# Reading a minibinder's interface with a prohead protease

An arginine sits among two leucines and a tyrosine on the β-sheet face of this prohead protease from Eubacteriales, placing a positive charge in an otherwise greasy patch. The structures and binding changes described here were all predicted by computation, not measured.

Target sequence: MISQLKKDLNDETITSICNKIFYYIKPEQEKADTYIEYRILTERESDFAGNKNLTETYYLQVDIFSYGNYKKLAQTVKNTLKSKGYISLSTDGDLYEEDTKLYHKIMRFSYKKFI

Starting binder, 94 residues: SPENEAVAAELAAFLQQFPGLSDAQRAELVRIQRKALRRVQRDPDDSAAARQLRADVRRLFRRKGLKPMDFIRISTFMESKLFVRQLDLREARQ

Predicted starting complex, target first:
Amino acid sequence: MISQLKKDLNDETITSICNKIFYYIKPEQEKADTYIEYRILTERESDFAGNKNLTETYYLQVDIFSYGNYKKLAQTVKNTLKSKGYISLSTDGDLYEEDTKLYHKIMRFSYKKFI
Amino acid sequence: SPENEAVAAELAAFLQQFPGLSDAQRAELVRIQRKALRRVQRDPDDSAAARQLRADVRRLFRRKGLKPMDFIRISTFMESKLFVRQLDLREARQ
């Protein structure tokens, strides 16, 4: 699942805006005014036929950090992943971290895979 | 709830990566997590619980002068666990 999310986030629609895309935590030595972090939150068995699940549902998080305007990037990530079969879950509001001066957008998705 | 206590234990283990935290700060973070977990257990559809959790963690970090990036990492971990707990609670309700 994580390799698929990495590939889908590296789509040209996203990378034309932001090509700083890191698994889980951006290394401190990497400098970026806007960047994306991604990870898997959990996985669930789903769509049972009797006692056997037909699918697995992954719950995923994509975080956008920016010193500037992140809203176009956030909308682009959402639209691109939705076009690739991800379901956008309700998101929290935009966050601003005064101590770091970073905007932080938390985005969550689900994705089903047949076994 | 044993499920809420399991989340609190995961947080306590995660916090070992932050040697700059005092025992009092660690206990306070676990208390904040438990408060949020109890809130979503009462109402699994509570959309404000995560915002209140982040606010409580932010107040601790500002009061104690802790590293801003540690605040981001810790609050994001705690919010993620709260989200997963809410998923489980909503599923159990069905």

That arginine, target Arg108, joined Leu41, Tyr59 and Leu89 around binder Phe83. The binder's fourth helix supplied most of the interface, while its third reached target Leu95, Glu97 and His104. This design served as the first lead.

## 1. Phe71→Trp/Phe83→Leu

Phe71→Trp/Phe83→Leu was predicted to impair binding severely. On helix 4, binder Phe71 had rested against target Glu97, and Phe83 had covered the Arg108 patch. The mutant could not be placed reliably on the target, so contacts could not explain the loss or assign it to either mutation.

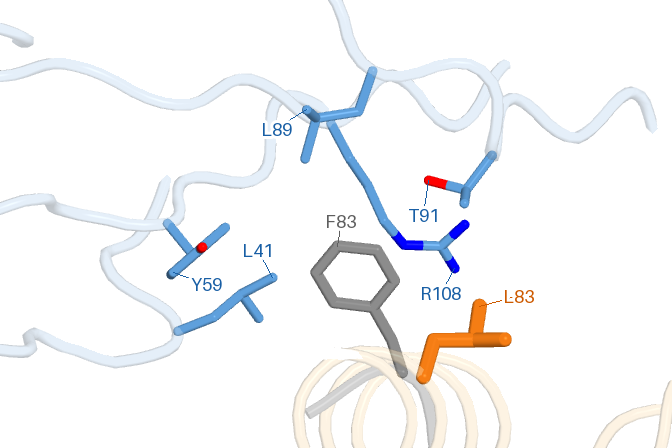
Phe83→Leu near target Leu41, Tyr59, Leu89 and Arg108, with the old side chain gray, the new one orange and target residues blue. Dashes in these pictures mark polar contacts in a single prediction; the text counts only contacts that most of the models share.

## 2. Phe83→Tyr

With Phe83→Tyr, the modelled interaction got stronger, and this mutant became the current lead. The ring kept target Leu41 and Arg108 but left Tyr59 and Leu89. The benefit may have come from adjustments elsewhere, including a new salt bridge between binder Arg62 and target Asp99.

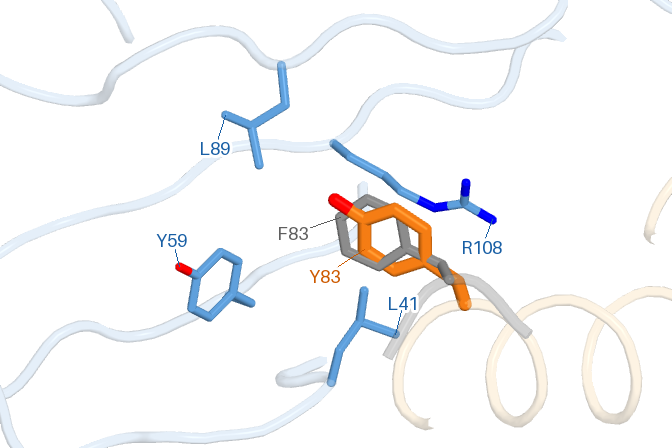
Phe83→Tyr with target Leu41, Tyr59, Leu89 and Arg108.

## 3. Val84→Asn/Asp88→Trp

Val84→Asn/Asp88→Trp weakened the modelled interaction. Late in helix 4, binder Val84 had lain against target Leu41 and Thr42; asparagine kept only Leu41, adding a hydrogen bond to its backbone. Tryptophan leaned on target Arg44, where Asp88 had formed a salt bridge. Losing that charge pair was a plausible cost, though it was not tested alone.

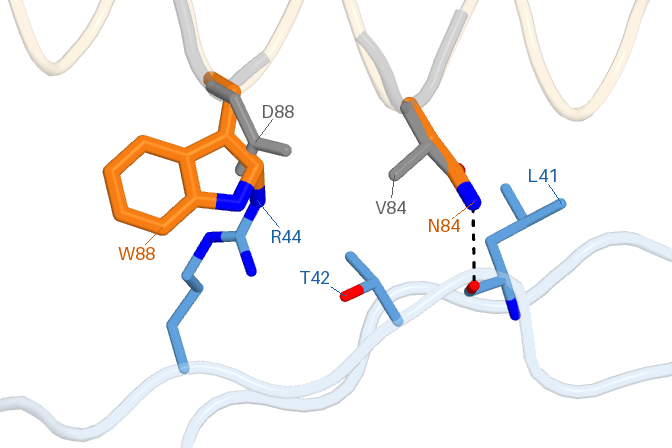
Val84→Asn/Asp88→Trp with target Leu41, Thr42 and Arg44.

## 4. Glu79→Gly/Tyr83→Trp

Glu79→Gly/Tyr83→Trp was predicted to improve binding, and both mutations entered the current lead. Tryptophan held target Leu41 and Arg108 while recovering Tyr59 and Leu89. Binder position 79 only grazed the target before and after. The broad indole probably suited the patch, although glycine's share could not be separated.

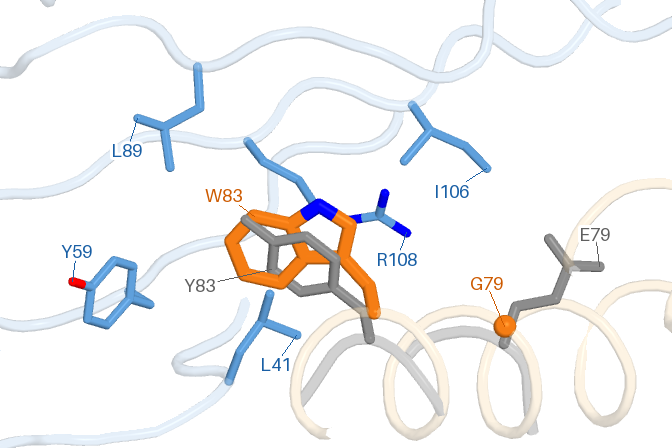
Glu79→Gly/Tyr83→Trp with target Leu41, Tyr59, Leu89, Ile106 and Arg108.

## 5. Met69→Ile/Glu91→Asp

The modelled interaction got weaker with Met69→Ile/Glu91→Asp. Binder Met69 had reached target Leu102, whereas the shorter, branched isoleucine merely brushed Tyr35 and Thr100. At the other end of helix 4, binder position 91 lost a faint contact with target Tyr59. Reduced reach may have mattered at either site.

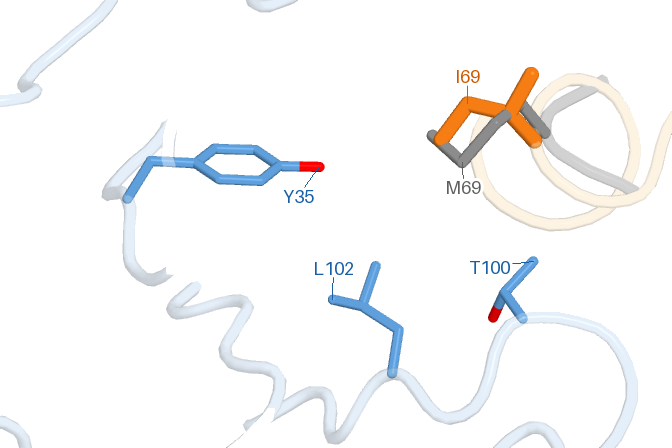
Met69→Ile with target Tyr35, Thr100 and Leu102.

## 6. Ser80→Asp

Ser80→Asp was predicted to impair binding greatly. Binder Ser80, midway along helix 4, had hydrogen-bonded to target Gln61. Aspartate kept that bond, touched target Leu41 and added salt bridges to Arg39 and Arg108, so the contacts did not explain the result. Stripping water from the carboxylate may have cost more than the bridges repaid.

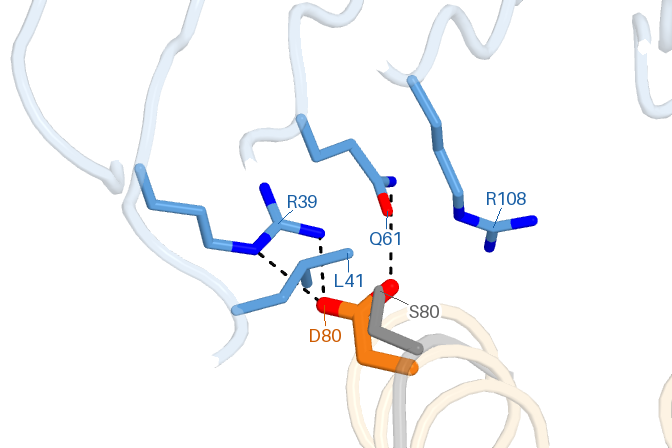
Ser80→Asp with target Arg39, Leu41, Gln61 and Arg108.

## 7. Thr76→Arg/Ser80→His

Thr76→Arg/Ser80→His made the modelled interaction much weaker. Arginine retained threonine's contact with target His104 and reached Glu37, Asp63 and the Tyr24 backbone, but binder Arg73 lost its own bridge to Glu37. Histidine exchanged the bond to target Gln61 for contacts with Arg39 and Leu41. Two larger side chains may have crowded the helix against the sheet.

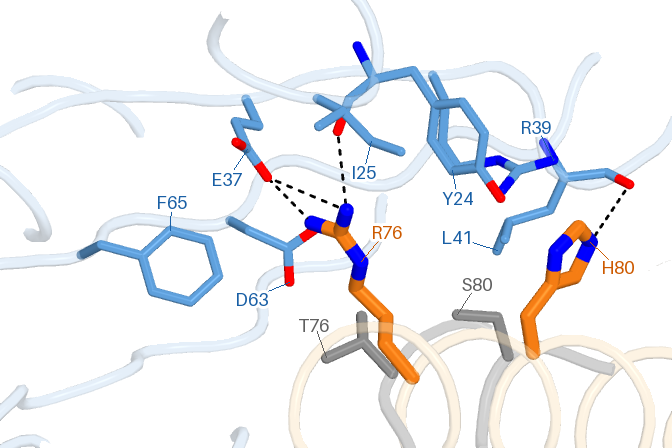
Thr76→Arg/Ser80→His with target Tyr24, Glu37, Arg39, Leu41 and Asp63.

## 8. Phe71→Lys/Leu87→Phe

Predicted binding was badly impaired by Phe71→Lys/Leu87→Phe. Binder position 71 traded packing against target Glu97 for a salt bridge to Asp99, while position 87 stayed on target Tyr59. The binder also shifted on the target, suggesting that one or both mutations disturbed how helix 4 was seated.

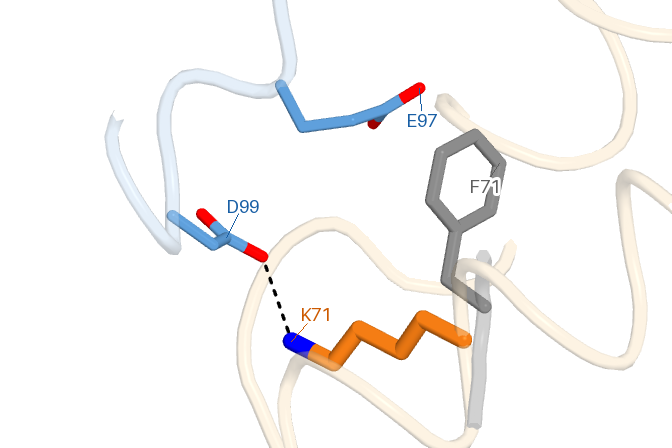
Phe71→Lys with target Glu97 and Asp99.

## 9. Ser80→Lys

Ser80→Lys left the modelled interaction far weaker. Lysine lay against target Leu41 without serine's bond to Gln61, and binder Arg73 lost its bridge to target Glu37. A positive charge was probably unwelcome near target Arg39 and Arg108, but aspartate's result argued against repulsion as the whole story at this position.

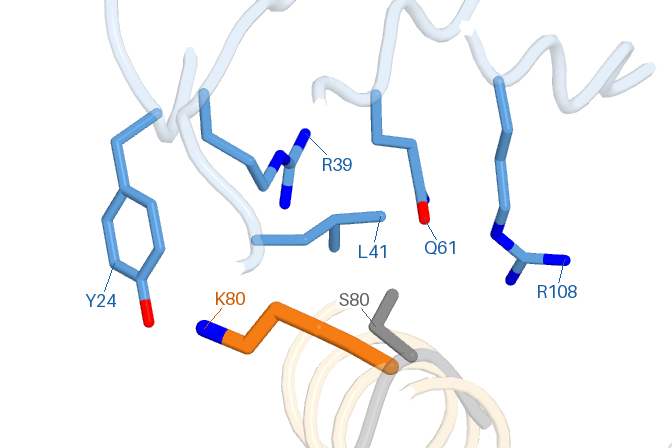
Ser80→Lys with target Arg39, Leu41, Gln61 and Arg108.

## 10. Leu87→Asp

Leu87→Asp was predicted to impair binding sharply. Binder Leu87 had covered target Tyr59; aspartate instead formed a salt bridge with target Arg44. That arginine already had a partner in binder Asp88, and a second apparently could not replace hydrophobic contact with the ring.

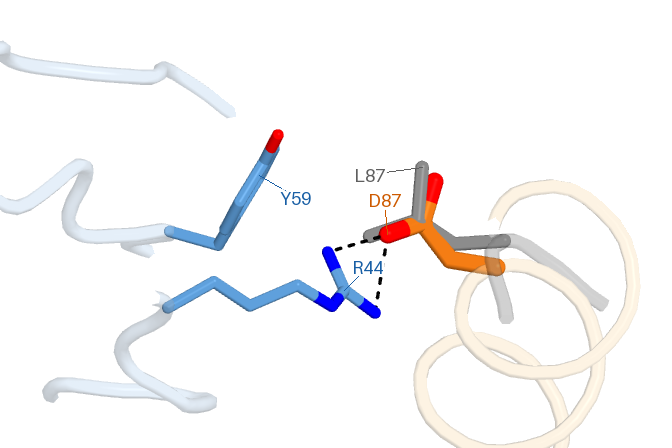
Leu87→Asp with target Arg44 and Tyr59.

## 11. Phe71→Tyr/Trp83→Asp

With Phe71→Tyr/Trp83→Asp, the modelled interaction got far weaker. The original rings had engaged target Glu97 and the Arg108 patch, respectively, but no dependable arrangement emerged for the mutant. Replacing the indole with a small charged group seemed the likelier cause, on chemical grounds alone.

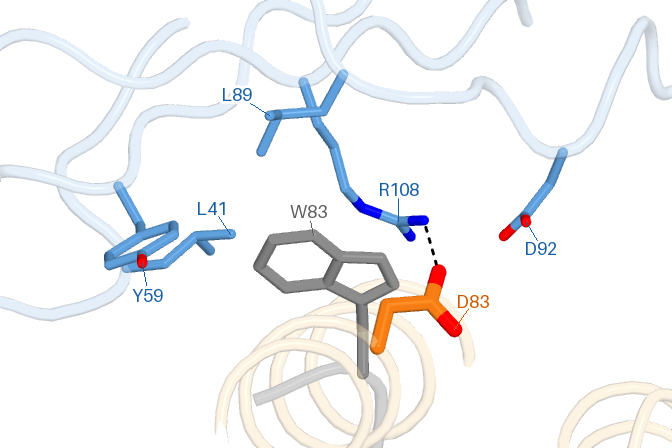
Trp83→Asp with target Leu41, Tyr59, Leu89 and Arg108.

## 12. Pro68→Gln/Met69→Leu

Pro68→Gln/Met69→Leu was predicted to impair binding. At the start of helix 4, glutamine preserved proline's contacts with target loop residues Asp99 and Thr100. Leucine met target Glu28 instead of Leu102. Both replacements of binder Met69 had thus left Leu102, hinting that this contact mattered, although neither was tested alone.

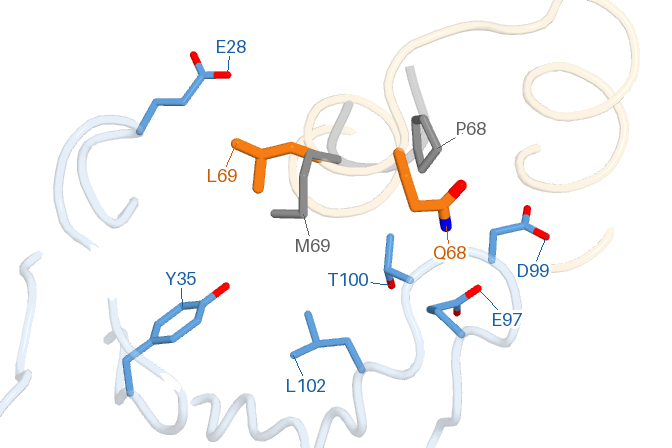
Pro68→Gln/Met69→Leu with target Glu28, Asp99, Thr100 and Leu102.

## 13. Phe14→Val/Arg54→Ala

Phe14→Val/Arg54→Ala greatly weakened the modelled interaction. Binder Arg54, on helix 3, had lain across target Leu95 and paired with Glu97, whereas binder Phe14, on helix 1, had only skimmed target Tyr24. Neither replacement kept a lasting contact. The arginine, offering both aliphatic packing and charge, was probably the greater loss.

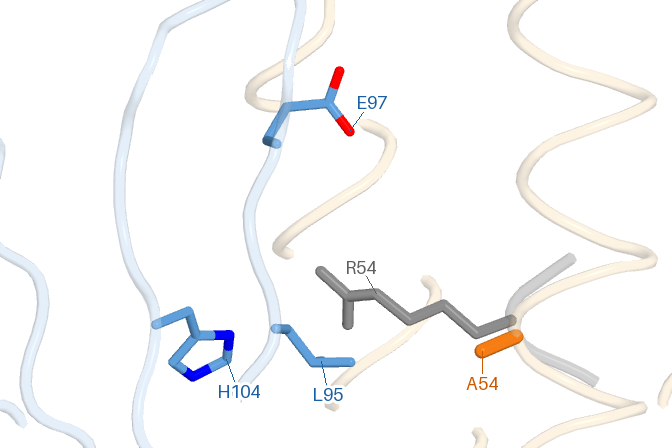
Arg54→Ala with target Leu95, Glu97 and His104.

## 14. Thr76→Gln/Ser80→Ala

Thr76→Gln/Ser80→Ala was predicted to impair binding heavily. Glutamine stayed on target His104 and added a hydrogen bond to Asp63, while alanine lost the bond to target Gln61 and made only glancing contacts. Small size alone may not have sufficed at binder position 80, though the glutamine could also have hurt.

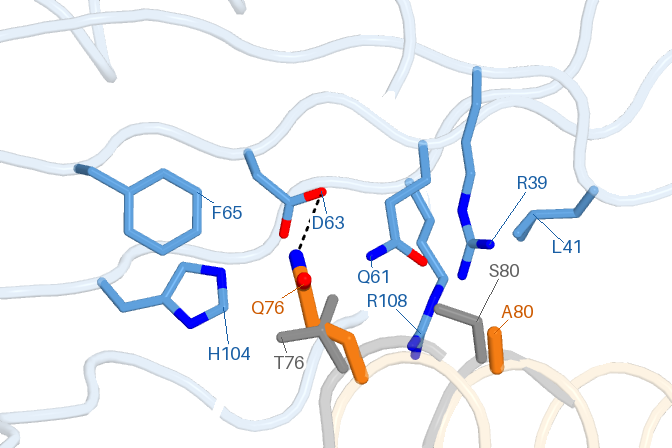
Thr76→Gln/Ser80→Ala with target Gln61, Asp63, His104 and Arg108.

## 15. Val57→Ala/Phe77→Asp

Val57→Ala/Phe77→Asp strengthened the modelled interaction, and the mutant became the current lead. Binder Phe77 had scarcely met target Tyr24, but aspartate hydrogen-bonded to it. Binder Phe14 also settled against target Tyr24 and Ile25, and binder Arg73 switched from target Glu37 to Glu28. A better fit around this loop was the likely gain. Binder position 57, on helix 3, had no stable target contact either way, but could have acted indirectly.

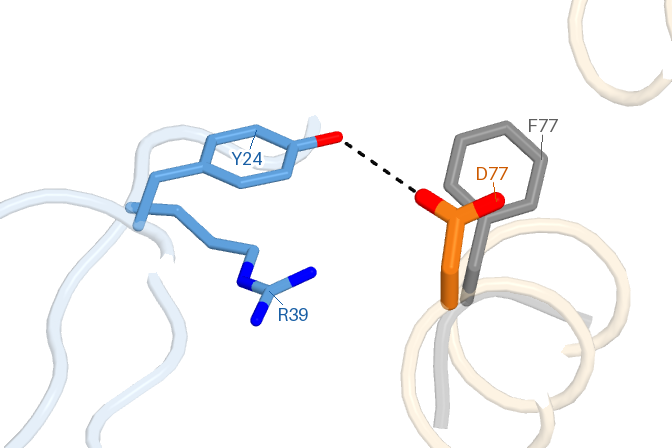
Phe77→Asp with target Tyr24 and Arg39.

## 16. Arg62→Tyr/Ser80→Trp

The modelled interaction got weaker with Arg62→Tyr/Ser80→Trp. Tyrosine replaced the salt bridge to target Asp99 with simple packing, and tryptophan rested on target Leu41 without bonding to Gln61. Binder Phe14 and Asp77 both lost target Tyr24, suggesting that the disturbance spread to that loop.

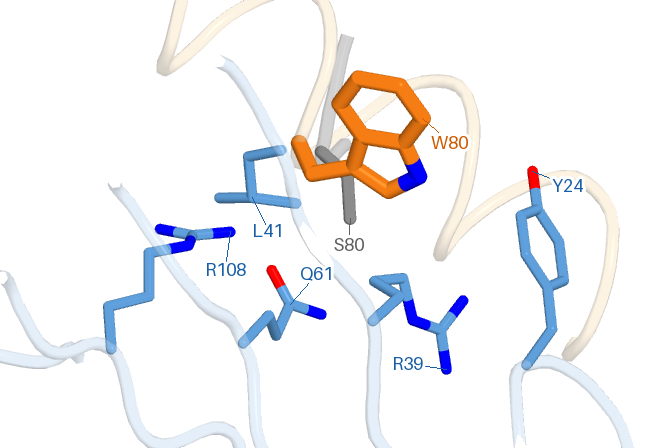
Ser80→Trp with target Tyr24, Arg39, Leu41, Gln61 and Arg108.

## What this target wants from a binder

Mutant 15 was the best overall, with predicted binding much stronger than the starting design's. It carried Val57→Ala/Phe77→Asp/Glu79→Gly/Phe83→Trp.

Final binder sequence: SPENEAVAAELAAFLQQFPGLSDAQRAELVRIQRKALRRVQRDPDDSAAARQLRADARRLFRRKGLKPMDFIRISTDMGSKLWVRQLDLREARQ

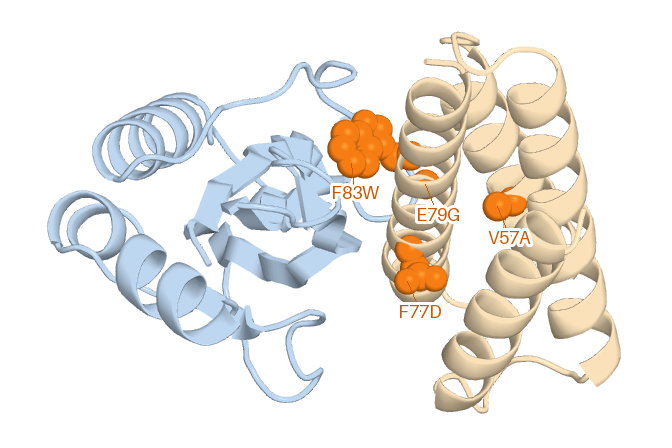
The final complex, with the target pale blue, the binder pale orange and side chains that differ from the start as orange spheres.

The predictions favored an interface carried by helix 4. They preferred a large aromatic at binder position 83 for the Arg108 patch, leucine at 87 against target Tyr59, and a small, neutral hydrogen-bonding serine at 80 facing target Gln61.

Paired mutations gave more tentative support to binder Met69 on target Leu102, Phe71 on target Glu97, Thr76 on target His104, Val84 on target Leu41 and Asp77 bonded to target Tyr24. Around the edges, the models favored complementary charges: helix 3 arginines near target Glu97 and Asp99, and binder Asp88 opposite target Arg44.

The predictions argued against any tested replacement of binder Ser80, against non-aromatic residues at 83, and against trading hydrophobic packing for charge. Several mutants gained salt bridges and were still predicted to bind far more weakly.